Engineer: The target is an MBL fold metallo-hydrolase from Chloroflexota: MQLRFLGTGTSMGVPVIGCDCLVCTSGDPRNRRMRTSALIREGGQTLLIDAGPDFRAQALAVGLRHIDAVILTHSHFDHIAGIDDLRPICGASGCVPIFGSPRTLADVRERFAYAFEESSVGSTRPSIELRPVEGPFAIGPTQIIPLEIIHGTWSITAYRIGGLGYVTDASAIPAQSWELLRGLDVLVLNALRYKPHPTHFSLSQALAVIADLRPRRAFLVHMTHAFDHAAASAELPPGVEFAYDGLEIHVEC

The starting minibinder is: QPTWKPEDKWLGFRLLALQENPDVEIRKEAVRGLGERGFLQYAKQFLEDDDPEVRRAAEEALAAL

Backbone model:
């Protein structure tokens, strides 16, 4: 399995608009973080995890022409706002299926109602099909296990795909989901900043999760401008890395 | 930057995690331990502590680096 990080930043991204801090003014390209998203290539399938506001820029950067499916973690703007930019992808290969929880997809249907209306005169729209999931499912030969995680007061979705656990926007992991995240080759986990936050793991909270789950490797995503990539990376434990935009890794399944 | 052993970097994380401890004396000892071990970025987080004695301990720890 190949995993490419298309974006590694928080809902505001890095640089933050109007911010003059050392990280936001840095020349280090690893301090430039588009909103969190990832691309998976497995079993001849191309899968997109979340389609945020930067999707067009992310797709252009990798020359993306085809997507077999989109898999959504939840319906916040920074994870779904790029769904309209699926139009060029849909035009060549037909309908793009979008998988997610029933709640997530109900929100998508409401916010993108124009894409499902038959009376939309003179406008173009993405050709998408919403596929609600509540348990294990497949996209071609690729098996996917949805997991409940907590985002403040909300239940949202993480995914296990073979040896990969993809967990973003978590503030807690329920016991049943915790057990499904053991024995991973790669854990992707959000670490927002050093200080606690009510809806996202801090760095120390993310490291505590990693210390308990003991994945072979861990990659941190959804970072704010609190982290200078080079300086902060030097202090991480072995086997833990800050991801960065454009990073590509192999995951053993 | 010091040459850290793997176990030393896990200790740095455990000391950083003590920034959420309600005991002021534990937080003061945590930032002192971080400074002694050269965890500059972790020690800097204690400059924003709610307690002025913890902030002072952070300033002292960073000044020794």
């Amino acid at each position: 399995m190949q995993l490419r990080f298309l974006g590694t930043g928080t809902s505001m991204g890095v640089p933050v608009i109007g911010c003059d801090c050392l990280v936001c003014t840095s020349g280090d390209p690893r301090n430039r973080r588009m909103r969190t998203s990832a691309l998976i290539r497995e079993g001849g399938q191309t899968l997109l995890i979340d389609a945020g506001p930067d999707f067009r820029a992310q797709a252009l950067a990798v020359g993306l022409r085809h997507i077999d499916a989109v898999i959504l973690t939840h319906s916040h703007f920074d994870h779904i706002a790029g769904i309209d930019d699926l139009r060029p992808i849909c035009g060549a290969s037909g309908c793009v299926p979008i998988f997610g929880s029933p709640r997530t997809l109900a929100d998508v249907r409401e916010r993108f109602a124009y894409a499902f209306e038959e009376s939309s005169v003179g406008s173009t729209r993405p050709s998408i099909e919403l596929r609600p999931v509540e348990g294990p499912f497949a996209i071609g030969p690729t098996q996917i296990i949805p997991l409940e995680i907590i985002h403040g007061t909300w239940s949202i979705t993480a995914y296990r795909i073979g040896g990969l656990g993809y967990v973003t926007d978590a503030s807690a992991i329920p016991a049943q989901s915790w057990e499904l995240l053991r024995g991973l080759d790669v854990l992707v986990l959000n670490a927002l900043r050093y200080k606690p936050h009510p809806t996202h793991f801090s760095l120390s909270q993310a490291l505590a999760v990693i210390a308990d789950l003991r994945p072979r490797r861990a990659f941190l995503v959804h970072m704010t401008h609190a982290f200078d990539h080079a300086a902060a990376s030097a202090e991480l434990p072995p086997g833990v890395e800050f991801a960065y935009d454009g990073l590509e890794i192999h995951v053993e399944c | 930057q010091p040459t850290w052993k793997p176990e030393d970097k896990w200790l740095g994380f455990r000391l950083l995690a003590l920034q959420e401890n309600p005991d002021v004396e534990i937080r003061k000892e945590a930032v002192r331990g971080l400074g002694e071990r050269g965890f500059l970025q972790y020690a800097k987080q204690f400059l924003e502590d709610d307690d002025p004695e913890v902030r002072r301990a952070a300033e002292e720890a960073l000044a020794a680096l």

Analyst: All structures and binding outcomes here come from computational predictions, not measurements.

Engineer: The first candidate carries Glu20His and Phe39Asn. Binder Glu20 rests on target Pro196, and binder Phe39 on target Glu235. Does the pair favour binding or disfavour it?

Analyst: The prediction disfavours it, so the start remains the running best. No reliable bound arrangement emerges. Losing the ring against target Glu235 may contribute, but the two effects can't be separated.

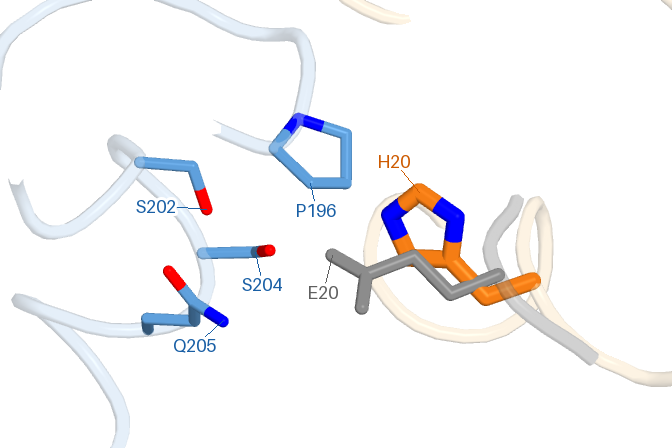
Glu20His is shown with the old side chain gray, the new one orange, and target Pro196, Ser202, Ser204 and Gln205 blue. Here and below, any dashes link polar atoms that lie close in one sampled model; the text goes by what most predictions agree on, which may be fewer bonds.

Engineer: Binder Trp10 touches target Ala211 and Pro237. Is Trp10Tyr, with Glu20Met beside target Pro196, neutral for binding?

Analyst: No, it's predicted to be highly detrimental. The binder's placement becomes uncertain. Tyrosine may cover this nonpolar patch less well than tryptophan, though methionine could share the blame.

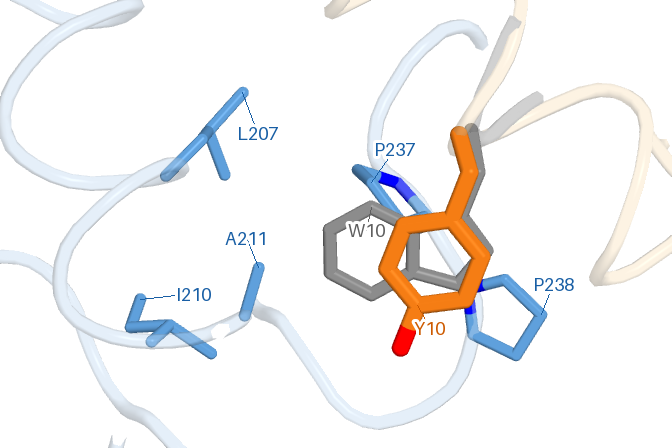
Trp10Tyr is overlaid on the earlier pose, near target Leu207, Ile210, Ala211 and Pro237.

Engineer: Binder Ala17 only grazes target Ser204. Does Ala17Trp, with Phe39Asn removing the ring beside target Glu235, sacrifice binding strength?

Analyst: Yes, predicted strength drops. The new tryptophan reaches target Ser204 and Gln205, and the asparagine still meets target Glu235, but binder Trp4 loses that contact. Both candidates with Phe39Asn fare worse, which casts suspicion on it without isolating it.

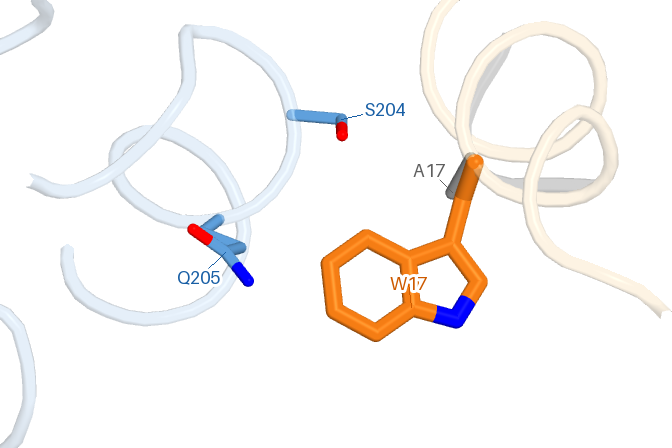
Ala17Trp appears beside target Ser204 and Gln205.

Engineer: Binder Leu16 lies against target Ser204. What happens to binding with Leu16Ile?

Analyst: It's expected to deteriorate sharply, and there is no trustworthy complex to inspect. Isoleucine is the same size but branches nearer the backbone, which may suit the binder's first helix or its fit to the target poorly.

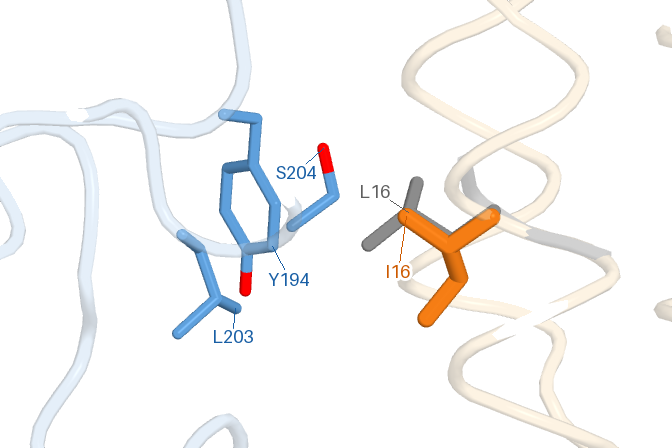
Leu16Ile is overlaid on the earlier pose, near target Tyr194, Leu203 and Ser204.

Engineer: Binder Lys9 hydrogen-bonds to the backbone of target Ala234 and lies along target Leu236, Pro237 and Pro238. Binder Phe13 contacts target Ser204, Leu207 and Ala208. Do Lys9Phe and Phe13Ser together favour binding or disfavour it?

Analyst: They strongly disfavour it in the prediction, leaving no dependable pose. Phenylalanine can't supply lysine's side-chain hydrogen bond, and serine brings a polar group to a largely nonpolar patch. Either could be costly.

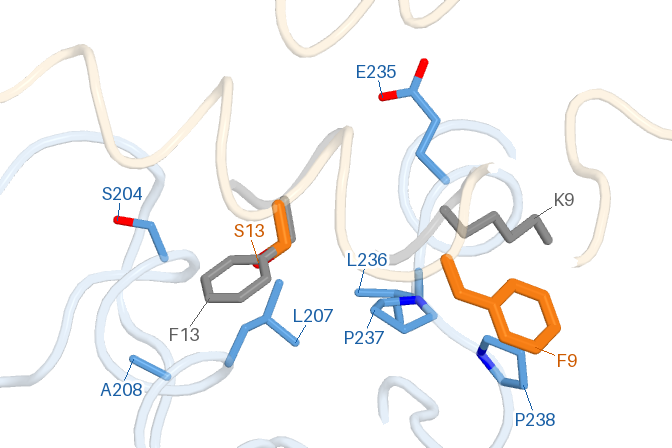
Lys9Phe and Phe13Ser are overlaid on the earlier pose, near target Ser204, Leu207, Leu236 and Pro237.

Engineer: Is Phe13Ala alone neutral, removing that same ring from target Ser204, Leu207 and Ala208?

Analyst: No, the predicted benefit is large, and this becomes the running best. Alanine just brushes target Leu207 and Pro237, while binder Trp10 gains contacts with target Leu207 and Val240. The bulky ring may have kept the tryptophan from settling in. Serine is small too, so the previous result may reflect its polarity, its weaker helix preference or the accompanying Lys9Phe.

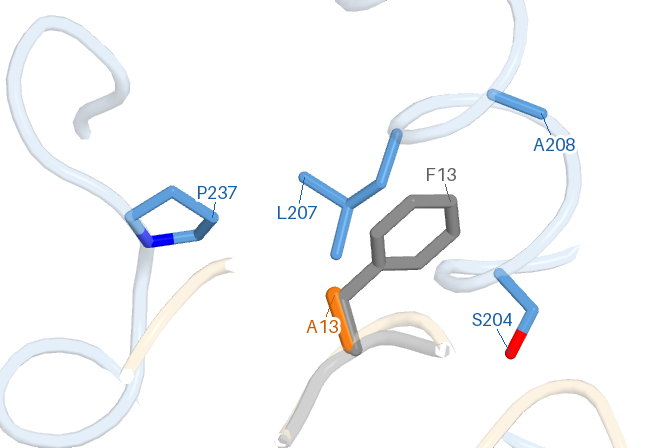
Phe13Ala is shown with target Ser204, Leu207, Ala208 and Pro237.

Engineer: With Phe13Ala kept, binder Lys9 bonds to target Ala234 and touches target Leu236 and Pro237, while binder Lys28, in the second helix, has no consistent target contact. Do Lys9Arg and Lys28Leu sacrifice strength?

Analyst: No, computed strength is roughly preserved, and the running best stays. Arginine bonds to the backbone of target Leu236 instead and touches target Pro238, while the leucine stays off the interface. One long hydrogen-bond donor apparently substitutes for another.

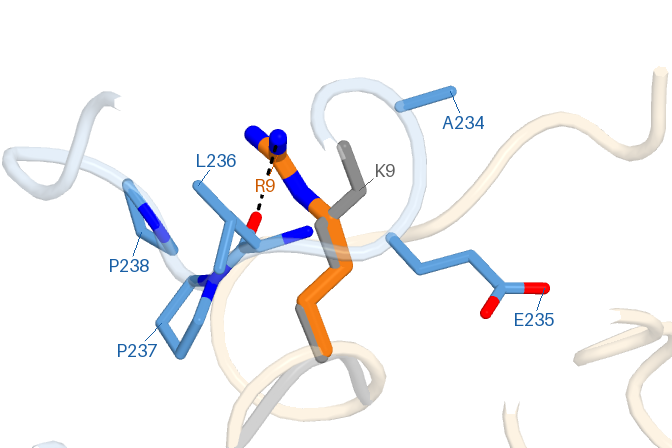
Lys9Arg is shown along target Ala234 through Pro238.

Engineer: In the binder's third helix, Leu40 hydrogen-bonds through its backbone to target Glu235, and Gln45 leans on target Tyr194. What happens with Leu40Arg and Gln45Val?

Analyst: Predicted binding improves, and both join the running best. Arginine keeps the backbone bond, and valine touches target Tyr194 and Lys195, although binder Glu48 loses contact with that lysine. Valine may offer a better nonpolar surface there, but neither mutation can be credited alone.

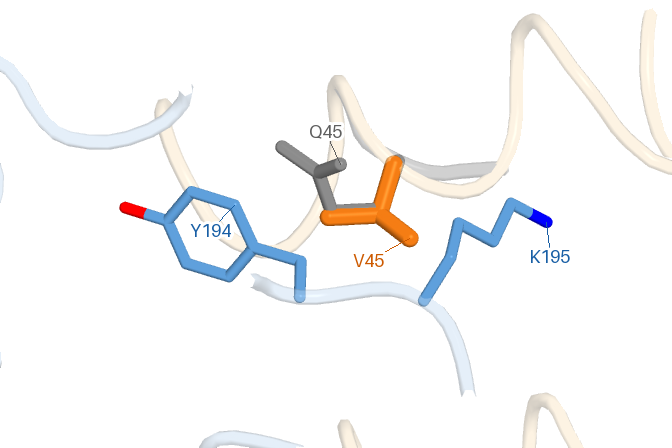
Gln45Val appears beside target Tyr194 and Lys195.

Engineer: Binder Tyr42 sits against target Tyr194 and Glu235, bonding to the latter through both backbone and hydroxyl. Does Tyr42Phe favour binding or disfavour it?

Analyst: Neither, it seems from the prediction, so it isn't adopted. The hydroxyl's bond disappears, the other contacts persist, and the ring also reaches target Leu203. Extra nonpolar contact may offset the lost bond.

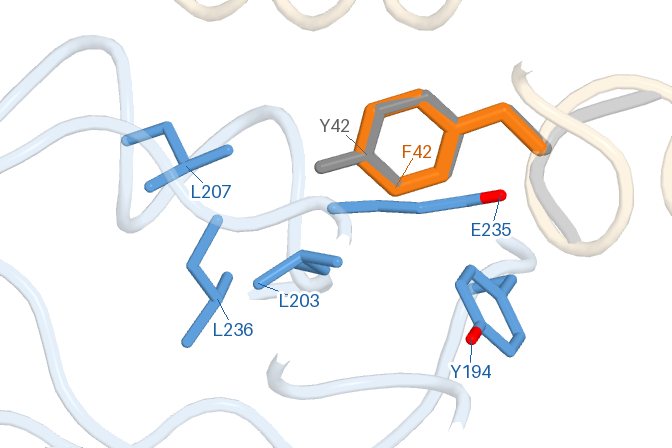
Tyr42Phe is shown with target Tyr194, Leu203 and Glu235.

Engineer: Binder Phe39 meets target Glu235 from a loop. Is Phe39Tyr neutral?

Analyst: Yes, about neutral as modelled, leaving the running best unchanged. Tyrosine keeps that contact, plausibly because the ring survives. Elsewhere gains and losses seem to balance: binder Trp10 reaches target Ile210, for instance, while binder Lys9 loses its bond to target Ala234.

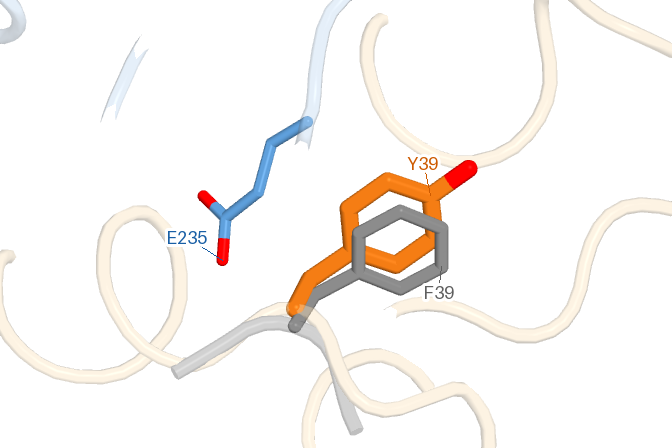
Phe39Tyr appears beside target Glu235.

Engineer: Do Glu20Phe and Tyr42Ile sacrifice strength? They replace the glutamate on target Pro196 and the ring on target Tyr194 and Glu235.

Analyst: Yes, a great deal of predicted strength is lost. Phenylalanine touches target Pro196 and Ser204. Isoleucine keeps the backbone bond to target Glu235 but gives up the hydroxyl's bond and contact with target Tyr194. A new salt bridge from binder Glu48 to target Lys195 doesn't compensate. The missing ring is a plausible cause, though Glu20Phe may contribute.

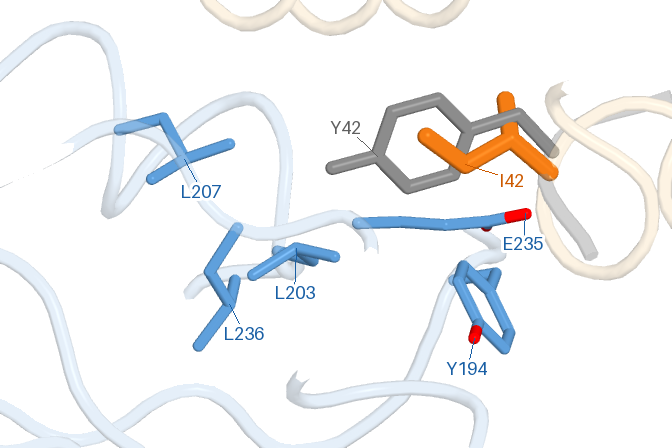
Tyr42Ile is shown with target Tyr194, Leu203 and Glu235.

Engineer: Binder Lys9 bonds to target Ala234, and binder Arg40's backbone to target Glu235. What happens with Lys9Glu and Arg40Ser?

Analyst: Binding is expected to deteriorate. Serine retains the backbone bond, but glutamate touches only target Pro238. It can't donate lysine's hydrogen bond, and its negative charge may be unwelcome near target Glu235. Losing the arginine could matter too.

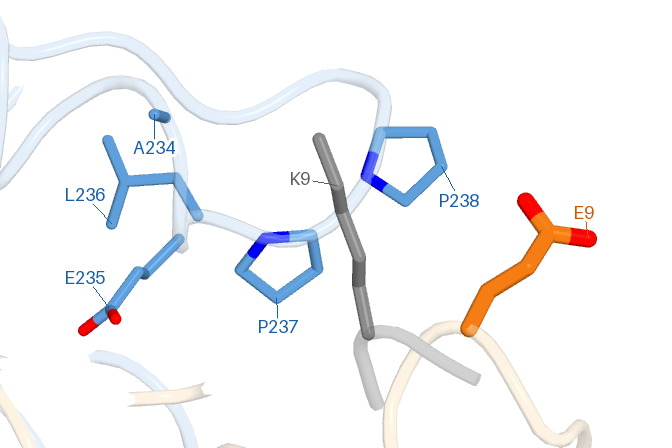
Lys9Glu is shown along target Ala234 through Pro238.

Engineer: Does Phe39Leu, replacing the ring against target Glu235, favour binding or disfavour it?

Analyst: It disfavours predicted binding. Leucine still touches that glutamate, and contacts elsewhere shift both ways, so they offer no clear explanation. Given the tyrosine and asparagine results, a flat aromatic face may fit best.

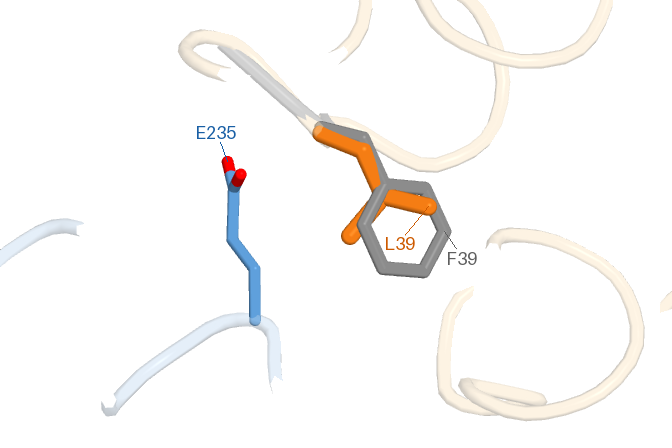
Phe39Leu appears beside target Glu235.

Engineer: Binder Pro6, early in the first helix, touches target Pro238. Is Pro6Leu neutral?

Analyst: Yes, computed binding is about level, so the running best stands. Leucine merely skims target Ala234, suggesting that the proline's contact contributes little.

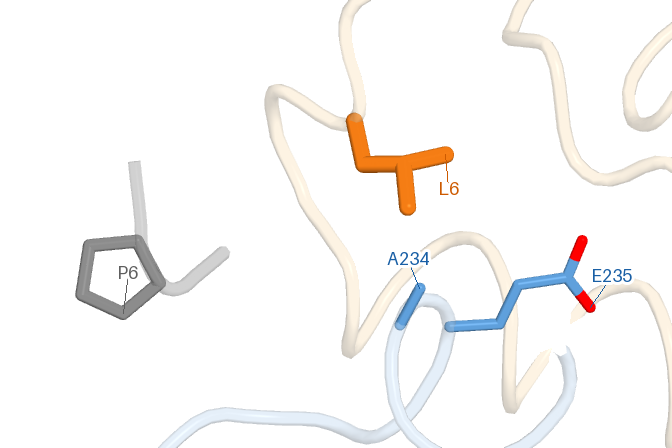
Pro6Leu is shown near target Ala234 and Glu235, with the old binder overlaid on the new pose.

Engineer: Binder Trp4, in a loop, now has no lasting target contact, while binder Tyr42 still engages target Tyr194 and Glu235. Do Trp4Pro and Tyr42Phe sacrifice strength?

Analyst: No, predicted strength improves, making this the running best. Proline lightly brushes target Ala234 and Glu235, and phenylalanine adds target Leu203 while losing the hydroxyl's bond. Binder Leu16 regains target Ser204, and binder Pro6 leaves target Pro238. Since Tyr42Phe alone is neutral, the gain seems to need the proline, alone or in combination, perhaps because it stiffens the loop.

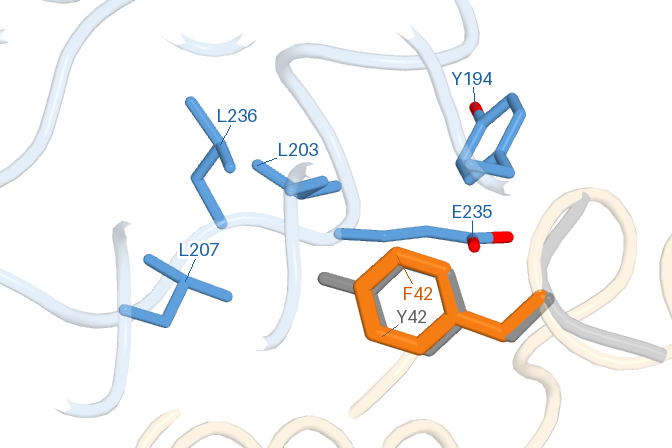
Tyr42Phe is shown among target Tyr194, Leu203, Leu207, Glu235 and Leu236.

Engineer: Which design ranks best overall?

Analyst: The one carrying Trp4Pro, Phe13Ala, Leu40Arg, Tyr42Phe and Gln45Val. Its interface is confidently modelled, and its predicted binding is far better than the start's: QPTPKPEDKWLGARLLALQENPDVEIRKEAVRGLGERGFRQFAKVFLEDDDPEVRRAAEEALAAL

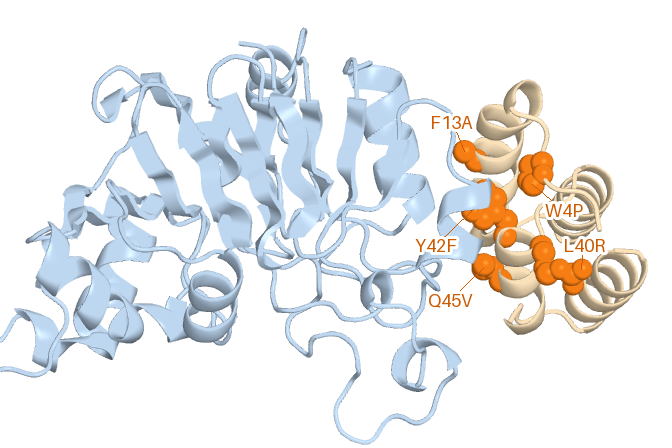
The whole final complex shows the target in pale blue and the binder in pale orange, with side chains that differ from the start as orange spheres.

Engineer: What does this target want from a binder?

Analyst: On the binder's first helix, the predictions favour Trp10 against target Leu207, Ile210, Ala211, Pro237 and Val240, with a small alanine nearby at position 13. They also favour lysine or arginine at binder position 9 for bonding to the target's backbone, and leucine at 16 against target Ser204. Binder Gln19 bonds to the backbone of target Tyr194, though no candidate tests it.

Around target Glu235, they favour an aromatic ring at binder position 39 and backbone hydrogen bonds from positions 40 to 42. A ring at binder position 42 and valine at 45 cover target Tyr194, the valine being favoured together with binder Arg40. Proline suits binder position 4, at least alongside Phe42.

In the binder, the predictions argue against a bulky ring at 13, isoleucine at 16 and leucine at 39. Replacing Trp10 or Glu20, or removing the donor at 9 or the ring at 42, also looks risky, though that evidence comes only from paired mutations.